# Designing a minibinder for an ArsR-type protein

The target is an HTH arsR-type domain-containing protein.

Target sequence: MEGNSCIRLYADQAQIMACKSKLKAAEKAFASLSAVLSLAGNEVRLKILYLLEEEKELCPCDLSDILGMTIPAISQHLKKLKDGGIVQTQKDGQTVFYSLVKELLPIVKPFFTHINSETFKTEVT

Starting binder sequence: SNNMSPEERRRWFEDAVAIAEEFLEDGLVTPKRKAVMISEVEEFVRKGRTYGPPGDVMASLYMEVLDDPEYAADQ

Computed backbone of the complex, before any changes:
């Protein structure tokens, strides 16, 4: 027993079991949210997601022009976002437009709200 | 597209090939996959299907080449 190195006079077994139960019940939610946050946690991919929310849909050339990045660089990030289920595609002729998966908007939108809030702070002096 | 002159189609194709070379230089595709991308664009041009920016077409082909089981084993 590691009680010698971790003194706990009031270990609450009911609290411990309740916490374990909450984590187990939310296991899939933790996994999926963690995956989304990992993909969105890259500055370029975060900017892509922000632009897609603002403009509804954009093509790779739009993103390349806006972000000042090459088509291969943009494509690599778009591939990761698409494989992760965060963005979806719609083909219009030979052009492919990217947009946010609607179900994920509530997860990412608070980040965009925070970004916009910080922008207002710097403009107000 | 049928609206492009032969000269415009040639320039469009050259831009597409240059982008395929960028994919190879960045290590995002193998020489075999680059060749597939170029072959698809040659078919687009031959059939008059060069409508749209070459960057968007090449980005789409990049996605298709990586997702195709026949070419996935090249990694």
């Amino acid at each position: 027993m590691e009680g010698n190195s971790c003194i706990r006079l009031y270990a609450d077994q009911a609290q411990i079991m309740a916490c374990k139960s909450k984590l187990k019940a939310a296991e899939k939610a933790f996994a999926s949210l963690s995956a989304v946050l990992s993909l969105a946690g890259n500055e370029v991919r975060l900017k892509i997601l922000y632009l897609l929310e603002e403009e509804k849909e954009l093509c790779p050339c739009d993103l390349s022009d806006i972000l000042g990045m090459t088509i291969p660089a943009i494509s690599q990030h778009l591939k990761k976002l698409k494989d992760g289920g965060i963005v979806q595609t719609q083909k219009d002729g030979q052009t492919v437009f990217y947009s946010l998966v609607k179900e994920l908007l509530p997860i990412v939108k608070p980040f965009f709200t925070h970004i916009n809030s910080e922008t207002f702070k710097t403009e107000v002096t | 597209s049928n609206n492009m002159s032969p000269e415009e189609r040639r320039r469009w194709f050259e831009d597409a090939v240059a982008i395929a070379e960028e994919f190879l230089e960045d290590g995002l595709v193998t020489p075999k996959r680059k060749a597939v991308m170029i072959s698809e664009v040659e078919e687009f041009v031959r059939k008059g299907r060069t409508y749209g920016p070459p960057g968007d077409v090449m980005a789409s082909l990049y996605m298709e080449v990586l997702d195709d089981p026949e070419y996935a084993a090249d990694q």

Every structure and outcome here is a computed prediction, with no lab measurement behind it.

## The target's P60 and I71–P72 patch

Design 1 makes the binder replacements F23V and A59L. It is predicted to associate far less readily than the starting design, our first reference. In helix 1, F23 lies against target I71, P72 and S75, while A59 in helix 3 rests on target P60. The variant has no reliable bound pose, so lost ring contact and crowding by leucine are both only possibilities.

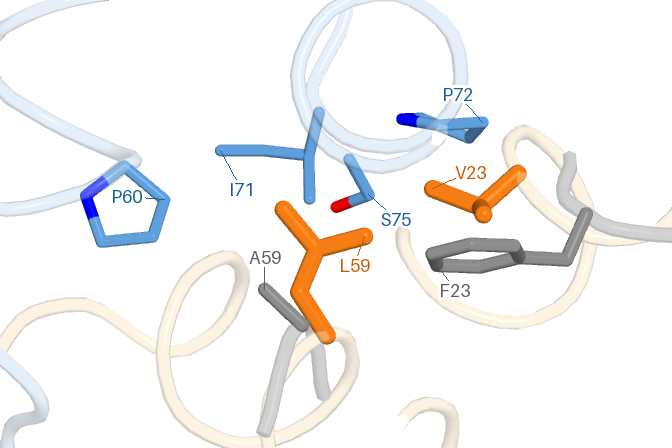
F23V and A59L laid onto the reference pose, with old side chains gray, new ones orange, and target P60, I71, P72 and S75 blue. Dashes in these pictures mark polar contacts in a single prediction; only those that persist from model to model count as bonds in the text.

Design 2 combines F23A and L28T, and its complex is predicted to be much less tight than the reference's. Binder L28, in a loop, normally covers target P72 and Q76. Both replacements remove nonpolar surface around that proline, which may be why no convincing pose emerges.

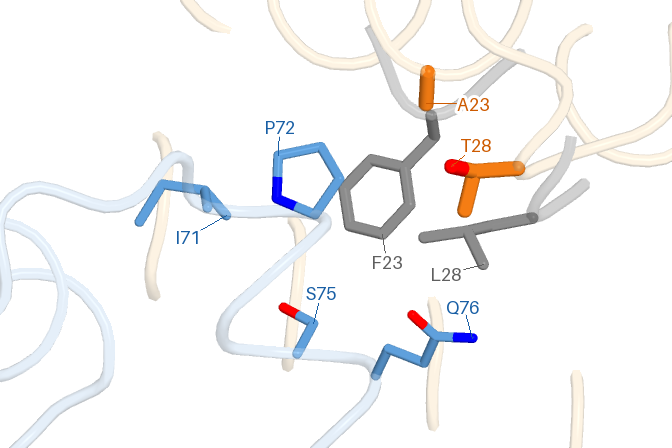
F23A and L28T laid onto the reference pose beside target I71, P72, S75 and Q76.

## Helix 3 and its neighbors

Design 3 carries L66Y and D67G. In the modelled complex, it binds far less favorably than the reference. Both original helix 3 residues meet target K79, leucine by packing and aspartate through a salt bridge. The new contacts are uncertain, but glycine removes the charge and tends to weaken helices, while tyrosine needs more room.

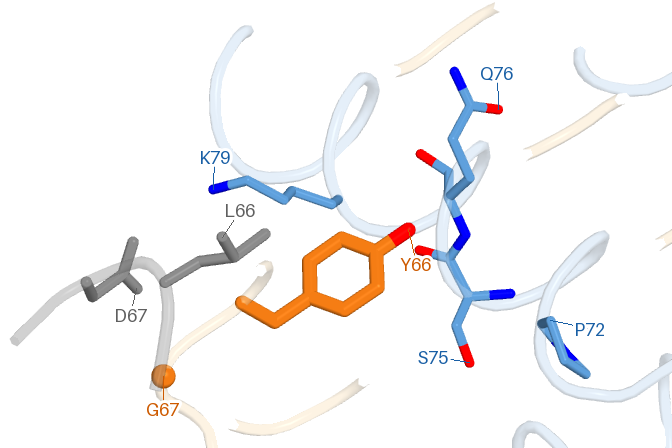
L66Y and D67G with target P72, S75, Q76 and K79.

Design 4 pairs F23T with A59F. Judged against the reference, its predicted hold is much looser. The binder gives up its ring on target I71 and P72 and gains bulk at the position facing target P60. It cannot be placed confidently, suggesting that a ring at one site does not substitute for a ring at the other.

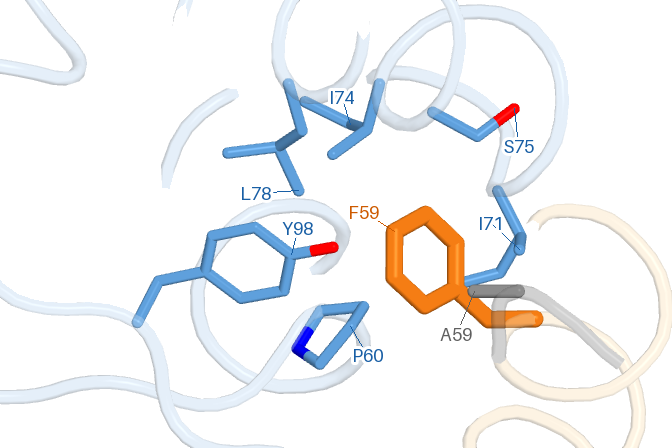
A59F with target P60, I71, I74, S75, L78 and Y98.

Design 5 introduces R49L and L66V, and is predicted to associate far more readily than the reference. Loop position 49 only grazes target Q94, as either arginine or leucine. V66 keeps the contact with target K79, and binder Y62 now packs against that lysine too. A shorter side chain at 66 may let these residues settle together, though neither replacement is tested alone. Both carry forward in the new reference.

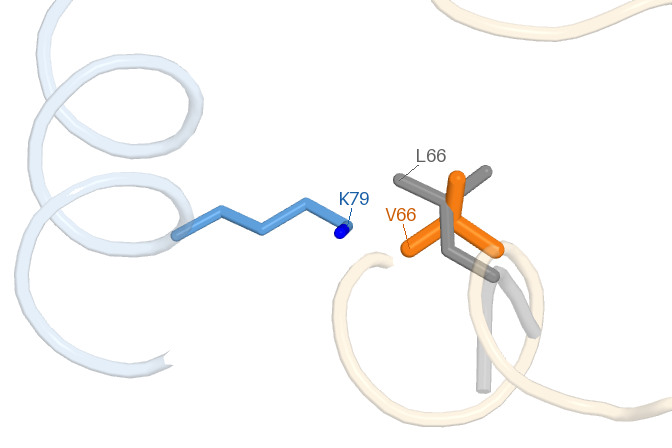
L66V beside target K79.

## Around target P72, C61 and P60

Design 6 makes E22I and L28Y. The complex is expected to be far less tight than the reference's. Binder E22 and L28 both touch target P72, and with them replaced the pose is unresolved. A branched isoleucine and a broad tyrosine may fit poorly around the proline ring.

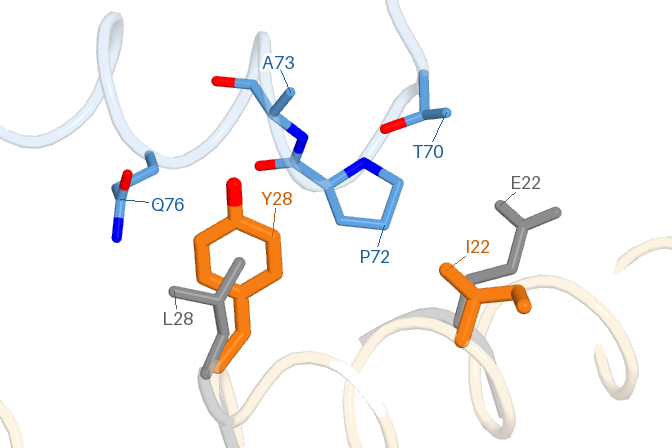
E22I and L28Y laid onto the reference pose near target T70, P72, A73 and Q76.

Design 7 combines E22Y and G55N, and in the model it binds much less favorably than the reference. Binder E22 leans on target P72, while G55 in helix 3 just brushes target C61 and I71. No dependable new contacts emerge. Because glycine allows a close approach, asparagine could obstruct docking, as could the larger residue at 22.

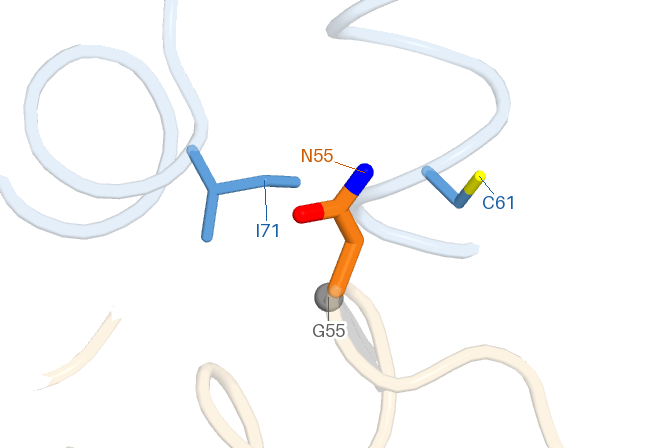
G55N with target C61 and I71.

Design 8 carries A59W and D67E. Compared with the reference, its computed hold is far looser. Glutamate retains the charge that pairs with target K79, whereas tryptophan puts a double ring where a methyl group meets target P60. Crowding is the likelier explanation, although the uncertain pose cannot confirm it.

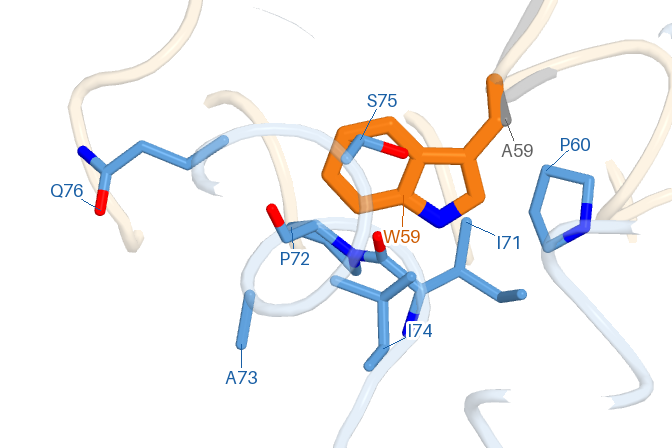
A59W laid onto the reference pose near target P60 and I71 through Q76.

## From the target's strands to K79

Design 9 makes D56N and S60E in helix 3, and is predicted to associate more readily than the reference. N56 keeps the packing on target C59 and C61 and the hydrogen bond to the C61 backbone, but loses target T95. Where S60 only skimmed the target, E60 lies against target V96 and hydrogen bonds to target Y98.

Glutamate's longer reach toward the strands plausibly helps, though its effect is not isolated. The gain comes despite binder F44 leaving target Q94 and binder E64 losing a salt bridge to target K91. Both replacements join the reference.

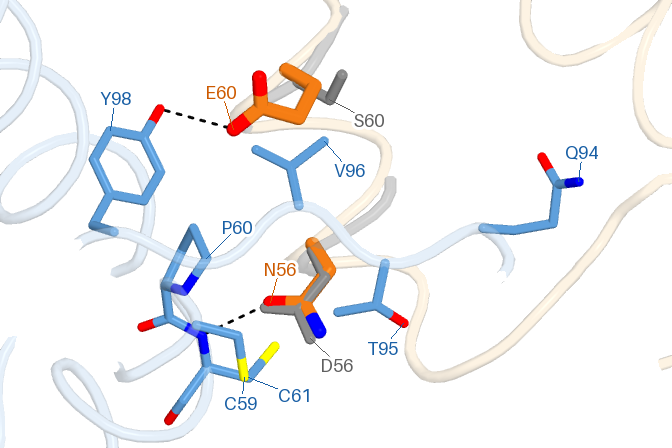
D56N and S60E with target C59, C61, T95, V96 and Y98.

Design 10 pairs I19L with M63I, giving a complex predicted to be much less tight than the reference's. Binder I19 in helix 1 contacts target I71, and M63 in helix 3 spans target S75, L78 and K79. Both positions stay hydrophobic, yet no clear pose results. Shape probably matters, since isoleucine lacks methionine's flexible reach and leucine branches differently from isoleucine.

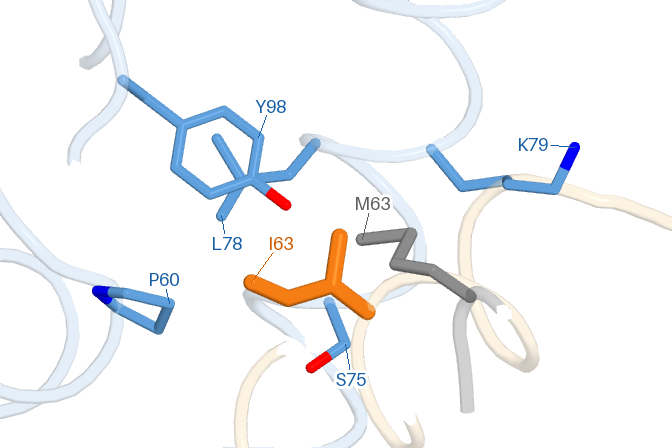
M63I laid onto the reference pose with target P60, S75, L78, K79 and Y98.

Design 11 combines M37L with the reversion N56D. As modelled, it binds far less favorably than the reference. D56 keeps the contacts with target C59 and C61, and position 37 in helix 2 has no consistent target contact before or after. Binder Y62 loses its packing on target K79, but the contacts do little to explain so large a drop.

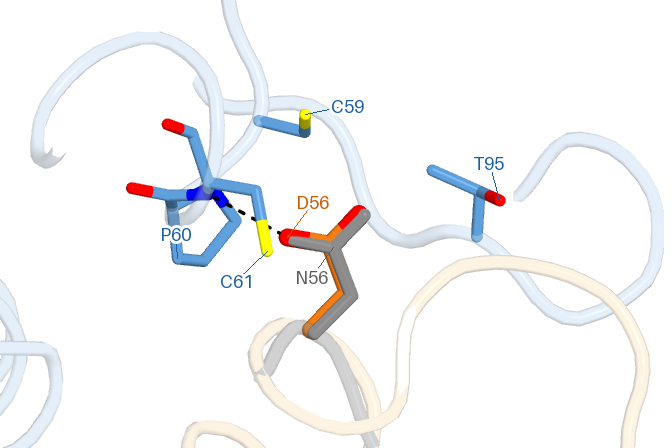
N56D with target C59, P60, C61 and T95.

Design 12 makes F23Y and N56D. Judged against the reference, its predicted hold is looser. Y23 preserves the ring's packing and adds a hydrogen bond to target S75, while D56 keeps the contacts of N56. However, binder E60 loses its hydrogen bond to target Y98, perhaps because a second negative charge now sits one helical turn away. An added hydrogen bond does not guarantee a net gain.

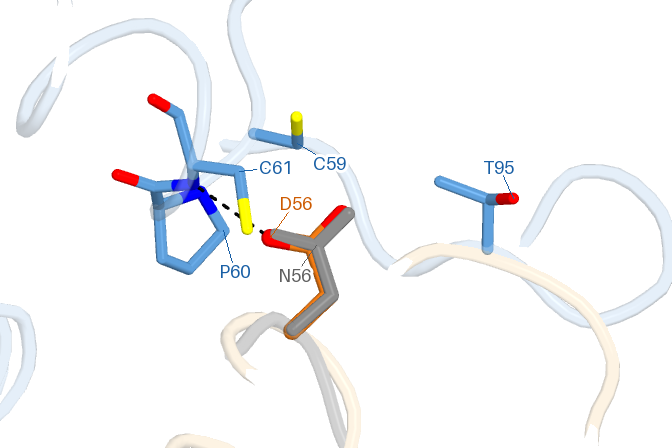
N56D beside target C59, P60, C61 and T95.

Design 13 carries Y51L and M63Y, and is expected to associate much less readily than the reference. In the binder's loop, Y51 rests on target Q94, which L51 hardly reaches. Y63 keeps target K79 but trades target S75 and L78 for contact with K82 and a hydrogen bond to D83. These new contacts apparently cannot repay the packing lost at the two sites.

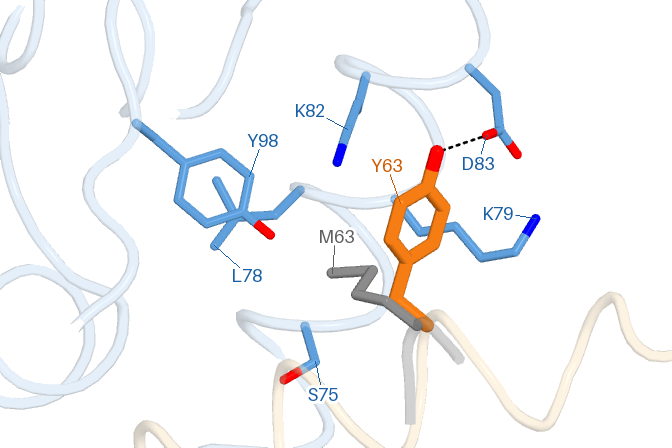
M63Y with target S75, L78, K79, K82 and D83.

Design 14 pairs N56V with D67Y. Its complex is predicted to be far less tight than the reference's. Valine lacks the polar group that N56 offers near the target C61 backbone, and tyrosine cannot reproduce the salt bridge from D67 to target K79. Either loss could contribute, and the variant's placement is unreliable.

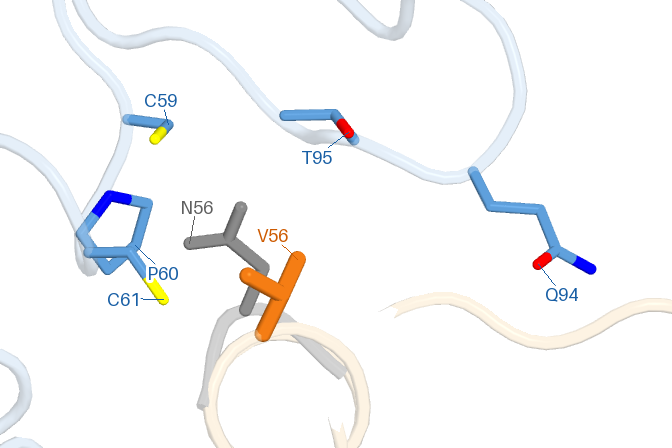
N56V with target C59, P60, C61, Q94 and T95.

## The target helix around I71 and S75

Design 15 makes I19Y and A59L. In the computed complex, it binds much less favorably than the reference. Both replacements enlarge side chains that already touch the target, at its I71 and P60 respectively. The absence of a settled pose is consistent with overfilling a close-fitting patch.

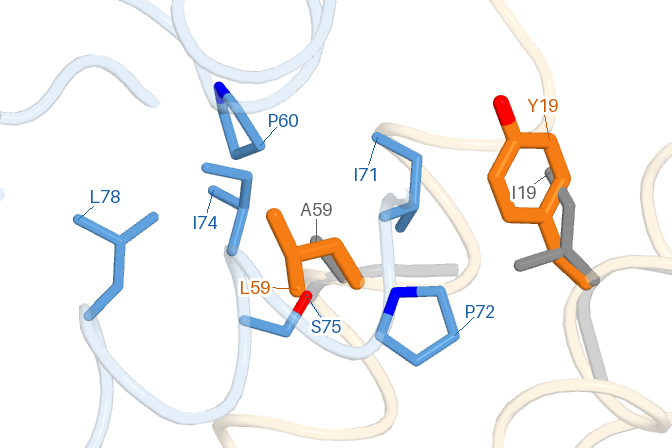
I19Y and A59L laid onto the reference pose near target P60, I71, P72, S75 and L78.

Design 16 combines I19L and Y62H. Relative to the reference, its modelled hold is far looser. Binder I19 meets target I71, while Y62 stretches across target S75 and K79. The smaller, more polar histidine may cover that surface poorly. However, the new contacts are unknown, and I19L also appears in design 10, so it could account for both drops.

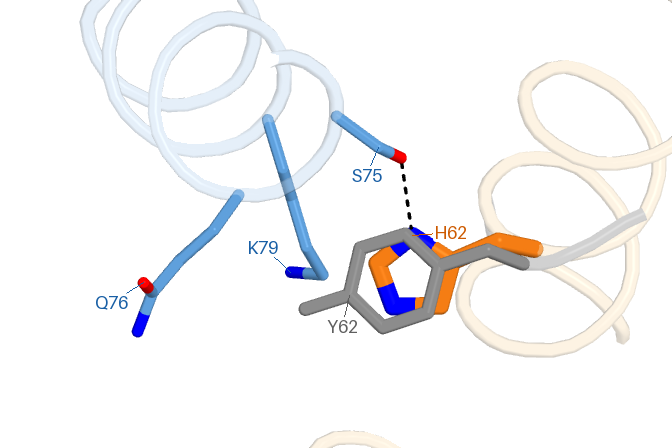
Y62H with target S75, Q76 and K79.

## Target C59 to C61 and the K79 edge

Design 17 carries N56V and V66E, and is predicted to associate far less readily than the reference. V56 touches target C59, C61, T95 and V96, but the hydrogen bond to the C61 backbone is gone. E66 makes no lasting contact, although its charge complements target K79. Binder D67 also loses its salt bridge to that lysine, and F23 leaves target I71.

The interface seems to shift, as binder G52 gains a backbone hydrogen bond with target Q94 and binder Y62 reaches target Q76. These additions do not appear to offset the losses.

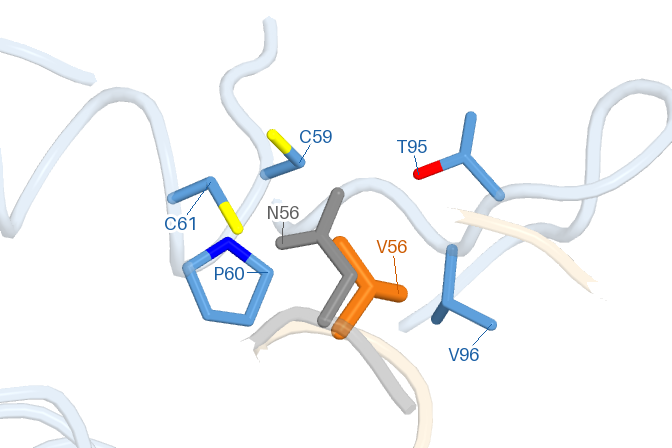
N56V with target C59, P60, C61, T95 and V96.

Design 18 makes N56D and V66M. Its complex is predicted to be about as tight as that of the reference, which stays in place. M66 packs against target K79 as valine does, and D56 retains the contacts with target C59 and C61. Binder E60 again loses its hydrogen bond to target Y98. Unless methionine compensates, neither that loss nor N56D is very costly, which points toward M37L and F23Y as contributors to the drops in designs 11 and 12.

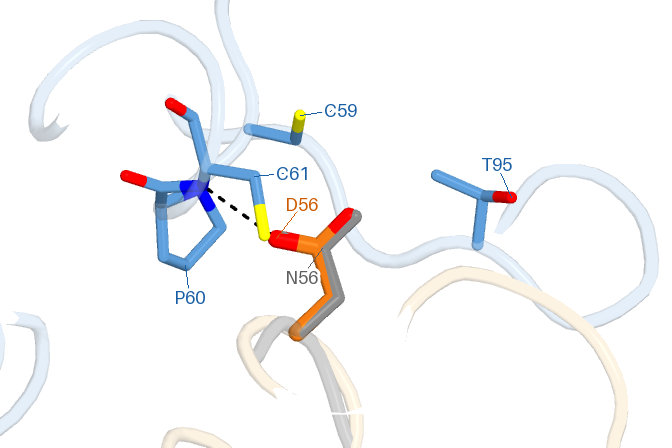
N56D near target C59, P60, C61 and T95.

Design 19 pairs E22D with A59D, and in the model it binds far less favorably than the reference. D22 has less reach than the glutamate that touches target P72, and D59 brings a charge to the position facing nonpolar target P60. Burying that charge would be costly, though no trustworthy pose shows it happening.

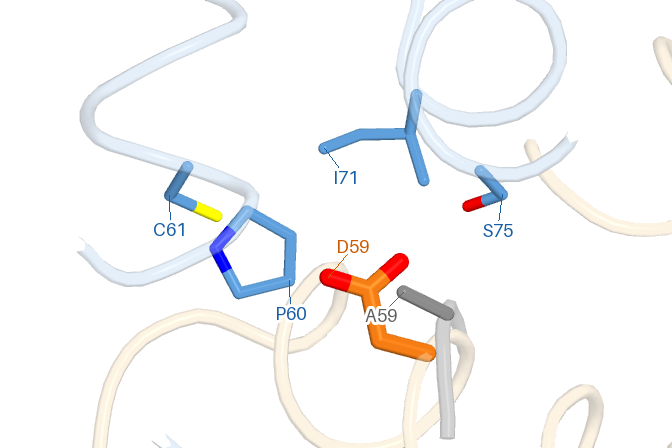
A59D laid onto the reference pose with target P60, C61, I71 and S75.

## The interface as a whole

The best binder is design 9, which carries R49L, D56N, S60E and L66V. It is predicted to bind far better than the starting design, and its interface is modelled with confidence.

Final sequence: SNNMSPEERRRWFEDAVAIAEEFLEDGLVTPKRKAVMISEVEEFVRKGLTYGPPGNVMAELYMEVVDDPEYAADQ

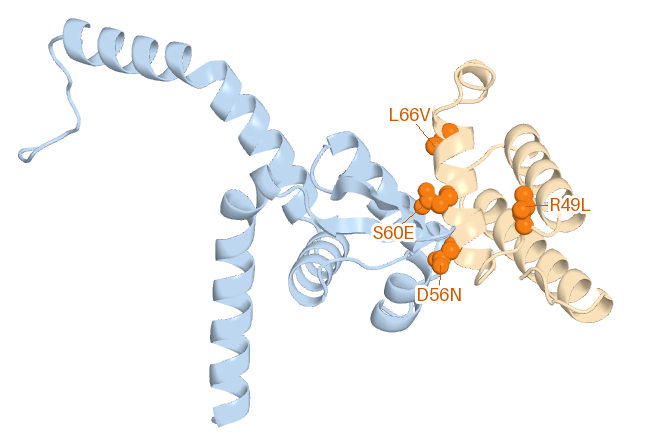
The final complex, with the target pale blue, the binder pale orange and the side chains that differ from the start as orange spheres.

Because the replacements come in pairs, preferences at single positions remain inferences. Around target I71 and P72, the predictions favor keeping binder I19, E22 and L28 together with an aromatic ring at 23, preferably phenylalanine. Opposite target P60 and C61, they favor the very small A59 and G55.

Elsewhere on helix 3, they favor asparagine or aspartate at 56 for the hydrogen bond to the target C61 backbone, and glutamate at 60 to reach target V96 and Y98. Binder Y51 supplies a loop contact with target Q94. Target K79 is best surrounded by binder Y62, a flexible M63, an aliphatic residue such as valine or methionine at 66, and the negative charge of D67.

The predictions argue against bulk or charge at binder position 59, removing the ring at 23, reshaping 19 or 63, and giving up the polar interactions at 56 and 67 in exchange for more nonpolar surface.